# Reshaping a nanobody's interface with a YCII-related protein

The starting design is a 117-residue nanobody that lies against a helix of a YCII-related domain-containing protein from Actinomycetes and extends its CDR3 loop toward the neighbouring strands. All structures and binding effects here are computed estimates, untested by experiment.

Target sequence: MKTYLISLFSPDGPVPPEAELARIMADLEVVNADIRAAGGWVFAGGLAEQASATVVRAGADPLMTDGPFVESREHLGGLSIVQSDDYDVVLDWATRIAKATGLPIEVRPFQDQGRPGQAPTTQ

Starting nanobody: QLQLVESGGGLVQAGGSLRLSCTASGSAYLMGWFRQGPGKEREFVAYINVDKGSTYYADSVKGRFTISRDNAKNTLYLQMNSLKSEDTAVYYCAALPSPRQFHTGVWGKGTRVTVSS

Backbone model:
């Protein structure tokens, strides 16, 4: 079983119309419910606006600066952390998220150094 | 974490009225109602912009349902008039905490409305 990061990127510019936001929420809940039913749900969250970010660079003056790490037209807006034994299942979930939101979606596996939520083996 | 608790569901005769309530534990950008009828997917009913008060309705409920909010009580309402048998569903309160956090919208557990003829 592997763990994957599904990242959603928001473009600069105006937010969608409010009726569109409501429809996106409904479509996404269908996908999220299917992920939970498959036992693949770990975590999901939306990020605050990129302007609320702080960048810290050791050795810099100032040490801390406002704004996103990378100036870009598309910014990390939210993420889901999911688990599956089958990468094609994860890609299907991500495809449905992309269709629901109209946003670019990146799927990236976590390094295989231990699984989130797995209880440690006791001796 | 924002939590939503619905109430006010029940059994009502066709042509009757019900008012649903949803109490929120915090602030949101949009709040609204969705419903899921038997064997159907969850569908949009109505939304309100919390700060502006602007409202949006599904075509199937326009003129019959009114969404409103009491900011002091942090409570969302859905006034449902002229109810039809096709309005039978579990009604879910939903909230979007900010305009760009739509992939993790917050949902209540739902309240059942049954419309009998």
């Amino acid at each position: 079983m592997k763990t994957y990061l599904i990242s959603l990127f928001s473009p600069d510019g105006p937010v969608p119309p409010e009726a569109e936001l409501a429809r996106i929420m409904a479509d996404l809940e269908v996908v999220n419910a299917d992920i939970r039913a498959a036992g693949g749900w770990v975590f999901a969250g939306g990020l605050a606006e990129q302007a609320s970010a702080t960048v810290v660079r050791a050795g810099a003056d100032p040490l801390m600066t406002d704004g996103p790490f990378v100036e870009s037209r598309e910014h990390l807006g939210g993420l889901s952390i999911v688990q599956s034994d089958d990468y094609d299942v994860v890609l299907d979930w991500a495809t449905r998220i992309a269709k629901a939101t109209g946003l670019p979606i990146e799927v990236r596996p976590f390094q295989d150094q231990g699984r989130p939520g797995q209880a440690p083996t006791t001796q | 974490q924002l939590q939503l608790v619905e109430s006010g569901g029940g059994l009502v005769q066709a042509g009757g009225s019900l008012r649903l309530s949803c109490t929120a534990s915090g602030s949101a950008y949009l709040m609204g109602w969705f419903r899921q009828g038997p064997g159907k997917e969850r569908e949009f009913v109505a939304y309100i912009n919390v700060d502006k008060g602007s409202t949006y309705y599904a075509d199937s409920v326009k003129g019959r349902f009114t969404i409103s909010r009491d900011n002091a009580k942090n409570t969302l309402y859905l006034q449902m008039n002229s109810l039809k048998s096709e309005d039978t569903a579990v009604y879910y309160c939903a909230a979007l905490p900010s305009p760009r956090q739509f992939h993790t919208g917050v949902w209540g557990k739902g309240t059942r409305v049954t419309v009998s003829s």

Numbering is sequential along each chain, with no antibody scheme. Binder Tyr29, Asn49 and Tyr56 hydrogen-bond to target Glu18 at the start of the helix, while binder Arg42 and Trp107 meet target Glu29 farther along. In CDR3, Arg100 forms a salt bridge with target Glu49, and Phe102 and His103 sit against a largely nonpolar patch. All swaps are in the binder.

## 1. Arg100→Ala, Phe102→Trp, Thr104→Phe

Besides its salt bridge, Arg100 bonds to the backbone of target Gly13. Phe102 rests on target Leu21, Ile24 and Leu103, and Thr104 on target Ala44. The combination is predicted to be neutral and is not kept.

Trp102 also reaches target Val15 and Pro16, and Phe104 spreads across the strands, but Ala100 loses arginine's polar contacts. Gains and losses may cancel.

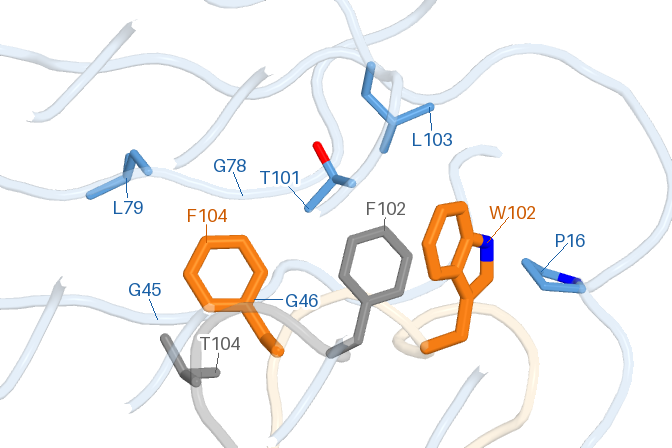
Phe102→Trp and Thr104→Phe, with old side chains gray and new ones orange, among target residues in blue, including Pro16, Gly46 and Leu103. The close-ups each come from a single predicted structure, whose polar contacts are dashed; the text follows the consensus of the predictions, so the two can differ.

## 2. Ser54→Lys, Tyr56→Thr, Pro99→Phe

Ser54 grazes target Glu18, Tyr56 hydrogen-bonds to it, and Pro99 touches target Val15. This design underperforms the start in silico. Its placement is uncertain, though threonine may be too short to replace tyrosine's bond.

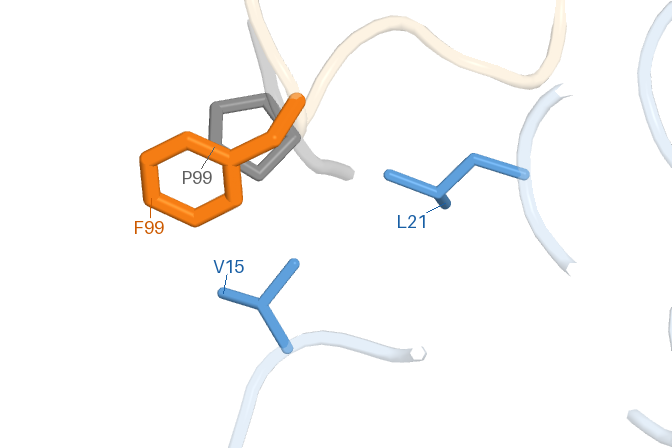
Pro99→Phe with target Val15 and Leu21.

## 3. Leu96→Asp, Phe102→His, Thr104→Ser

Leu96 covers target Leu21 and Met25, Phe102 fills the adjacent hydrophobic site, and Thr104 meets target Ala44. The design is predicted to bind more weakly than the start. No reliable complex emerges, plausibly because polar groups shed water at a cost that this greasy surface cannot repay.

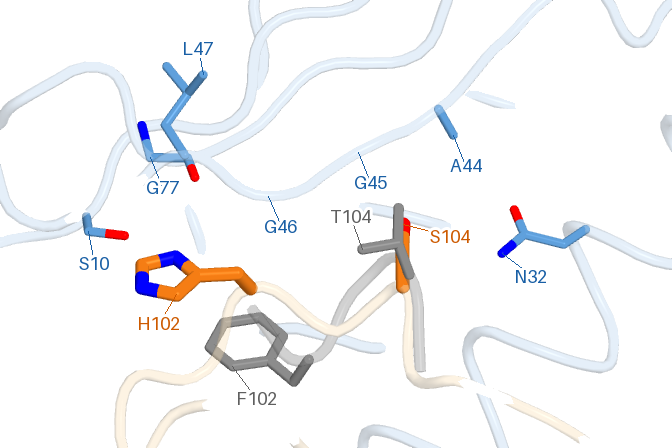
Phe102→His and Thr104→Ser with target Ser10, Ala44 and Gly46.

## 4. Leu30→His, Ala95→Ile, Pro99→Leu

Leu30 lies against target Glu18 and Leu21, Ala95 just reaches target Met25, and Pro99 meets target Val15. The result is far inferior by the score, so the start remains the best design so far. Without a dependable binding geometry, the cause is unresolved.

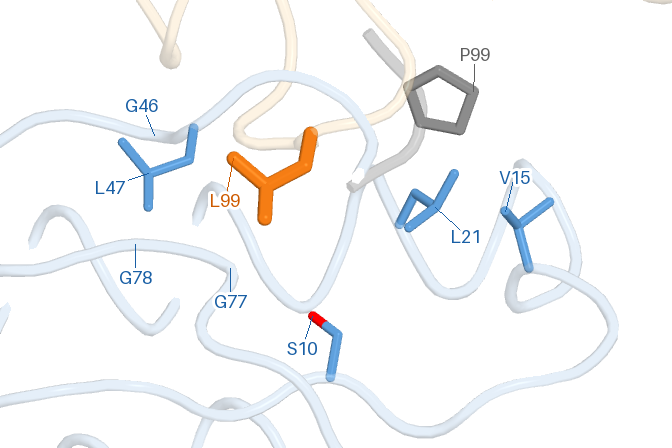
Pro99→Leu overlaid on the earlier design's pose, with target Val15 and Leu21.

## 5. Pro99→Glu, Phe102→Tyr, His103→Trp

Pro99 touches target Val15, Phe102 occupies its hydrophobic site, and His103 contacts target Leu8 and Gly78. This design is predicted to bind far more tightly, and all three swaps are carried forward.

Tyr102 keeps the old ring's contacts, adds target Val15 and Pro16, and hydrogen-bonds to the backbone of target Thr101. Trp103 spans target Leu8, Ser10 and Leu103 and bonds to the backbone of target Gly77. Glu99 still touches target Val15. Rings that both fill space and satisfy backbone groups probably explain the gain, although no swap is isolated.

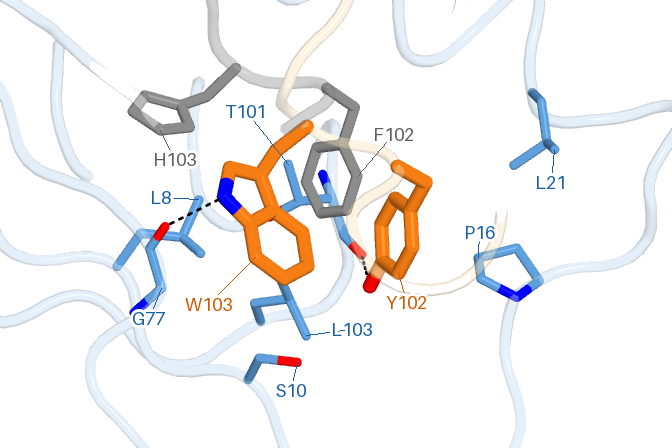
His103→Trp and Phe102→Tyr with target Leu8, Gly77, Thr101 and Leu103.

## 6. Ser54→Asp, Leu96→Ile, Thr104→Tyr, Gly105→Val

In design 5, Leu96 contacts target Leu21, while Ser54, Thr104 and Gly105 only brush target Glu18, Gly46 and Met25, respectively. The set is predicted to be beneficial, making this the best design so far.

Ile96 and Val105 both meet target Met25, and Tyr104 lies on target Gly46, where the absent side chain leaves room for a ring. Fuller packing may outweigh the lost Trp103 hydrogen bond and the like charges of Asp54 and target Glu18.

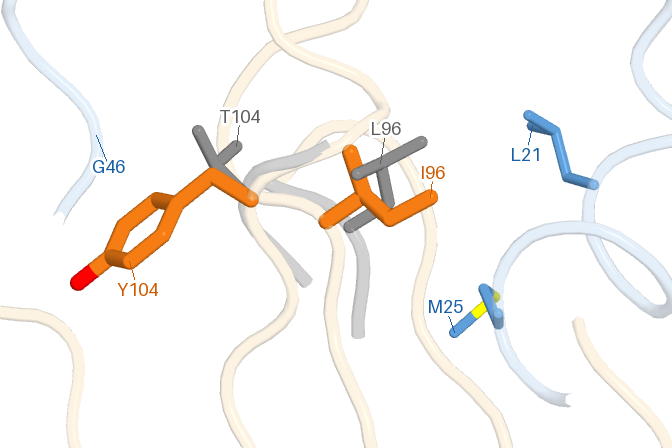
Leu96→Ile and Thr104→Tyr with target Leu21, Met25 and Gly46.

## 7. Arg100→Val, Tyr102→Gln, Tyr104→Leu, Val105→Phe

Arg100 now bonds to the target backbone at Pro11 and Gly13, and Tyr102 at Thr101. Tyr104 and Val105 cover target Gly46 and Met25. The variant is expected to be a much weaker binder than design 6. It cannot be placed reliably, perhaps because backbone anchors and aromatic packing go together.

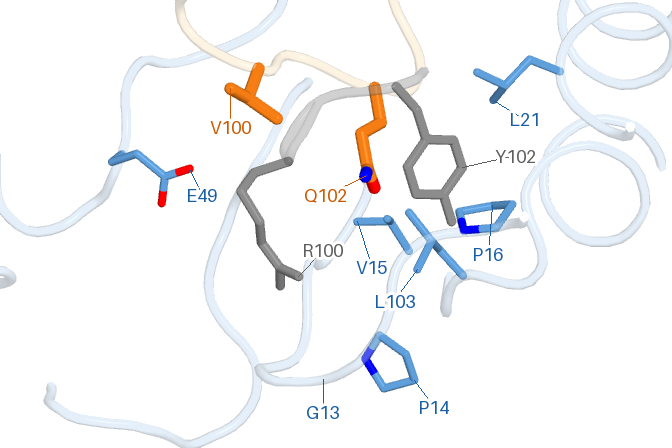
Tyr102→Gln and Arg100→Val overlaid on the earlier pose, with target Gly13, Val15 and Leu21.

## 8. Tyr29→Phe, Arg100→Asn, Trp103→Val

Tyr29 bonds to target Glu18, Arg100 holds the target's loop at Pro11 and Gly13, and Trp103 lies across its strands. The swaps are predicted to be strongly deleterious. The new contacts are uncertain, but phenylalanine lacks the bonding hydroxyl and valine cannot cover an indole's area.

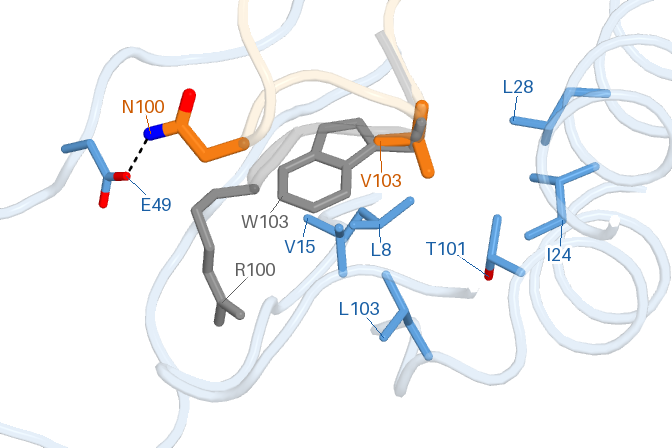
Trp103→Val and Arg100→Asn with target Leu8, Val15, Glu49 and Leu103.

## 9. Gln101→Ser, Tyr102→Trp, Trp103→His, Val105→Gly

Gln101 and Tyr102 bond to the target backbone at Leu47 and Thr101, Trp103 covers the strands, and Val105 touches target Met25. This design underperforms design 6 by a wide margin in silico.

Both backbone bonds disappear, although Trp102 touches the same residues as tyrosine. His103 loses target Ser10, and Gly105 scarcely reaches target Met25. A larger ring at 102 apparently cannot make up for these losses.

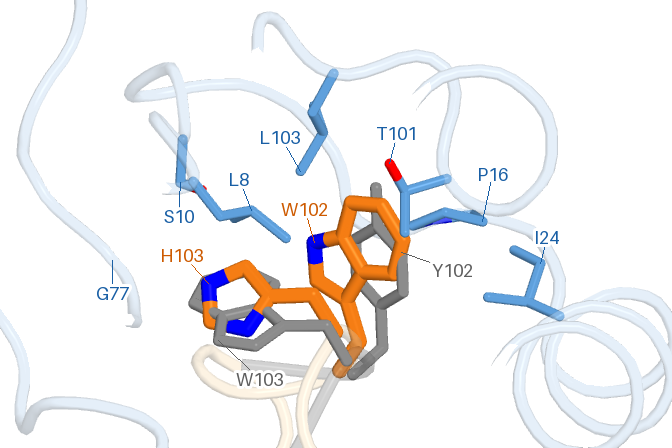
Tyr102→Trp and Trp103→His with target Ser10, Gly77 and Thr101.

## 10. Tyr47→Phe, Gln101→Asp, Tyr102→Leu, Trp103→Arg

Tyr47 bonds to the backbone of the target helix, Gln101 and Tyr102 make their own backbone bonds, and Trp103 contacts target Leu8 and Leu103. Predicted binding is far weaker, with no well-defined arrangement. Removing hydroxyls and bringing a charge toward leucines could both contribute.

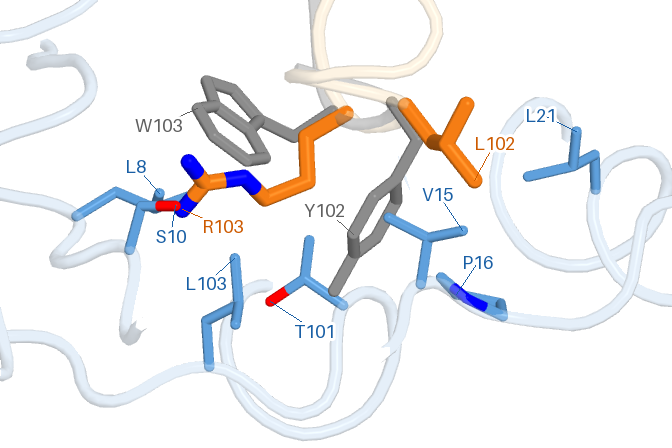
Trp103→Arg and Tyr102→Leu overlaid on the earlier pose, with target Leu8, Thr101 and Leu103.

## 11. Tyr29→Phe, Asn49→Asp, Ile96→Arg, Tyr104→Phe

Tyr29 and Asn49 bond to target Glu18, Ile96 covers target Leu21 and Met25, and Tyr104 rests on target Gly46. The design is far inferior by the score. Its orientation is unsettled; Asp49 may repel the glutamate, and Arg96 probably suits the nonpolar helix face poorly.

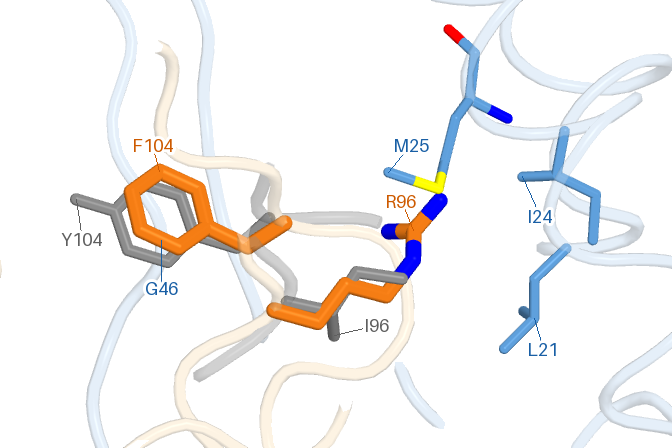
Tyr104→Phe and Ile96→Arg overlaid on the earlier pose, with target Leu21, Met25 and Gly46.

## 12. Asp54→Thr, Arg100→Glu, Gln101→Ser, Trp103→His

Asp54 sits near target Glu18, Arg100 and Gln101 bond to target backbone, and Trp103 covers the strands. This variant is expected to be a weaker binder than design 6.

Thr54 removes one like-charge pairing, but Glu100 creates another with target Glu49 and gives up the loop bonds. Ser101 and His103 both bond to target backbone, so the likelier costs are the charge reversal and the smaller ring.

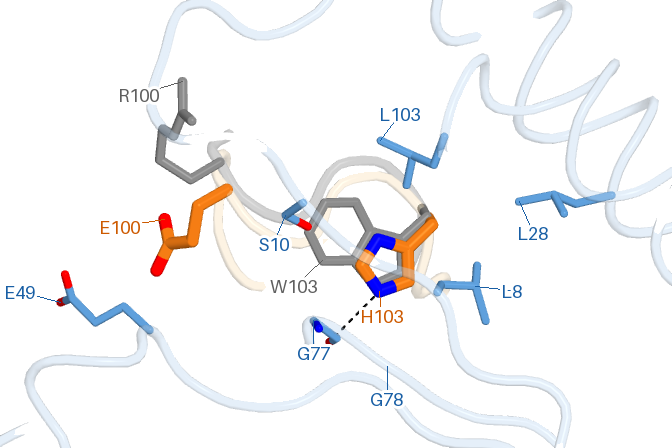
Trp103→His and Arg100→Glu with target Leu8, Glu49 and Gly77.

## 13. Asn49→Ser, Arg100→Val, Gln101→Ser

All three original residues make hydrogen bonds: Asn49 to target Glu18, Arg100 to the target loop, and Gln101 to target Leu47. The combination is predicted to be strongly deleterious. No trustworthy pose results, possibly because several polar anchors are shortened or removed at once.

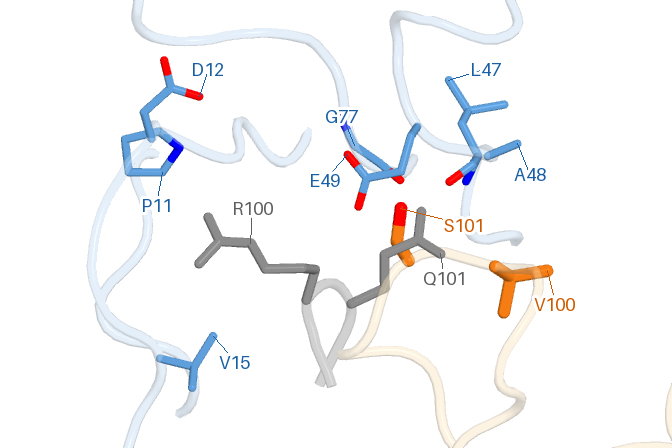
Arg100→Val and Gln101→Ser overlaid on the earlier pose, with target Pro11, Val15 and Leu47.

## 14. Tyr29→Phe, Tyr47→Ile, Asn49→Arg, Tyr102→Ile

Tyr29 and Asn49 bond to target Glu18, Tyr47 to the helix backbone, and Tyr102 to target Thr101. The design is predicted to bind more weakly than the best design so far.

Arg49 gains a salt bridge to target Glu18, but the replaced tyrosines' hydrogen bonds vanish, as does that of Tyr56. Ile102 reaches only target Pro16 and Leu21. The new ion pair seems insufficient compensation.

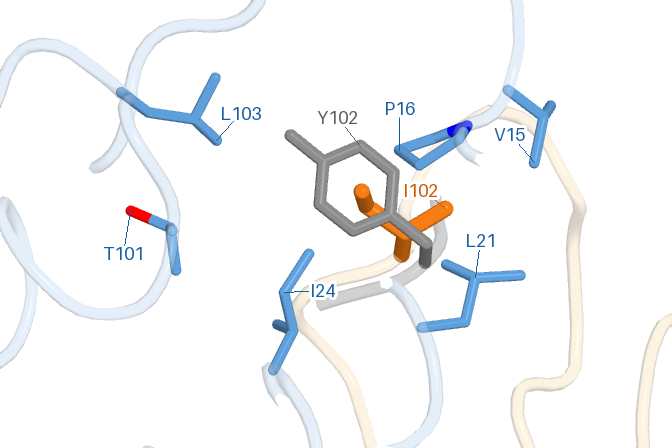
Tyr102→Ile with target Pro16, Leu21, Ile24 and Thr101.

## 15. Tyr47→Pro, Tyr56→Lys, Trp103→Tyr

Tyr47 lies along the target helix, Tyr56 bonds to target Glu18, and Trp103 spans the strands. In silico, the variant falls far below design 6.

Pro47 and Lys56 make no lasting contact, and Tyr29 loses its bond to target Glu18. Tyr103 keeps tryptophan's neighbours and bonds to the backbone of target Gly77, which suggests that the damage lies along the helix.

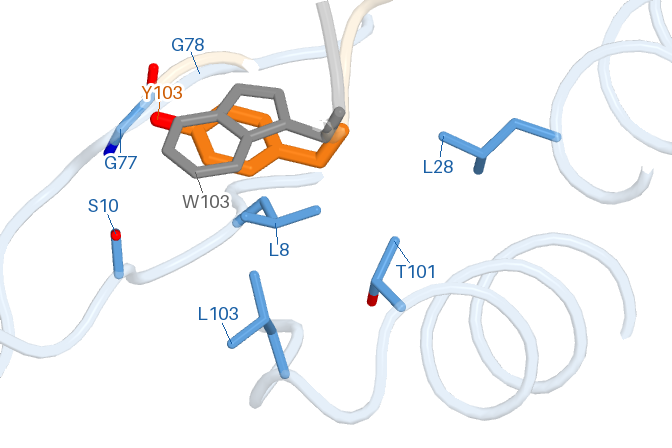
Trp103→Tyr with target Leu8, Ser10, Gly77 and Leu103.

## 16. Asn49→Ser, Arg100→Glu, Gln101→Ser, Tyr104→Phe

Asn49, Arg100 and Gln101 bond to the target's Glu18, loop and Leu47, respectively, while Tyr104 covers target Gly46. The design is expected to be a much weaker binder.

Both serines keep their hydrogen bonds and Phe104 still covers the glycine. Glu100, detached from the loop and beside target Glu49, is the main suspect, though the contacts do not explain why the drop exceeds that of design 12.

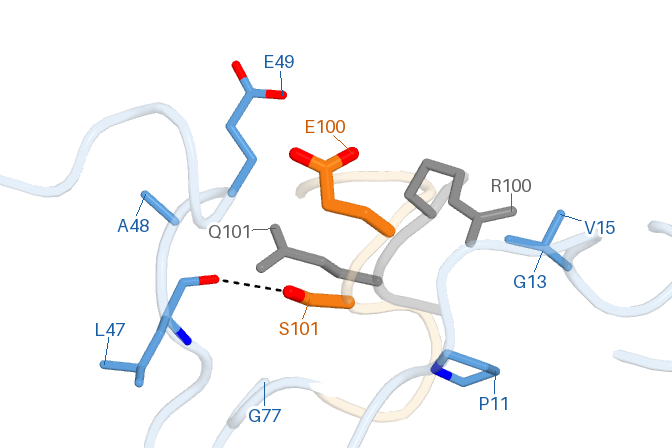
Arg100→Glu and Gln101→Ser with target Pro11, Gly13, Leu47 and Glu49.

## 17. Asn49→Ser, Arg100→Val, Tyr104→Phe

Asn49 engages target Glu18, Arg100 holds target Pro11 and Gly13, and Tyr104 touches target Gly46. This design is far inferior to design 6 by the score and has no convincing placement. Valine's side chain cannot hydrogen-bond to the loop, a plausible but unisolated cause.

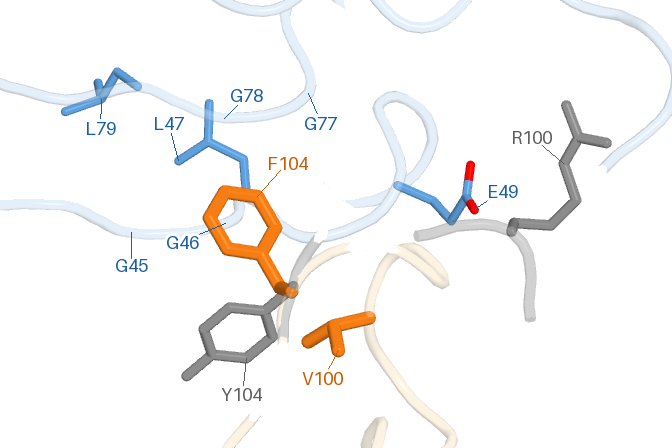
Arg100→Val and Tyr104→Phe overlaid on the earlier pose, with target Gly45, Gly46 and Glu49.

## What this target wants from a binder

The overall best is design 6, predicted to bind far more tightly than the start. It carries Ser54→Asp, Leu96→Ile, Pro99→Glu, Phe102→Tyr, His103→Trp, Thr104→Tyr and Gly105→Val.

Final nanobody: QLQLVESGGGLVQAGGSLRLSCTASGSAYLMGWFRQGPGKEREFVAYINVDKGDTYYADSVKGRFTISRDNAKNTLYLQMNSLKSEDTAVYYCAAIPSERQYWYVVWGKGTRVTVSS

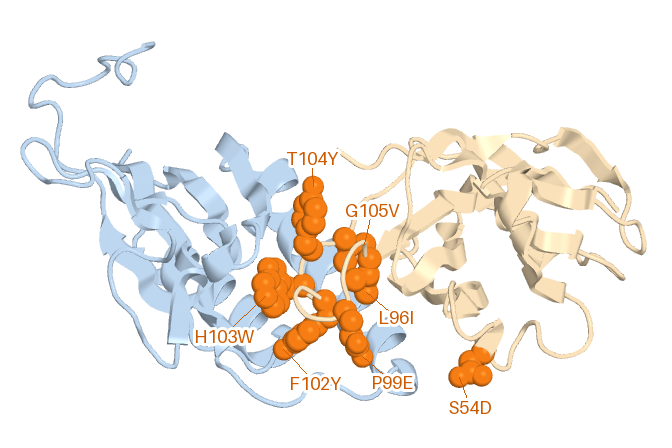
The final complex, with the target pale blue, the binder pale orange and side chains that differ from the start as orange spheres.

Because swaps always come in groups, preferences at single positions are inferences. The predictions favor large aromatics in CDR3: Tyr102 to fill the hydrophobic site and bond to the backbone of target Thr101, and Trp103 to cover the strands, where tyrosine makes similar contacts. They also favor aliphatic side chains at binder positions 96 and 105 against target Met25, and a ring at 104 over target Gly46.

Around this core, the models favor hydrogen-bond donors: binder Tyr29, Asn49 and Tyr56 for target Glu18, and binder Tyr47, Arg100 and Gln101 for exposed target backbone. Every variant of design 6 lacking Arg100 fares worse, although losing it from the start alongside two larger aromatics is predicted to be neutral.

The predictions argue against charge at binder position 96, smaller side chains at 102 and 103, an acid at 100 near target Glu49, and removing several hydrogen bonds together. Binder Asp54 and Glu99 both lie near the like charge of target Glu18, so they may simply be tolerated alongside more useful swaps.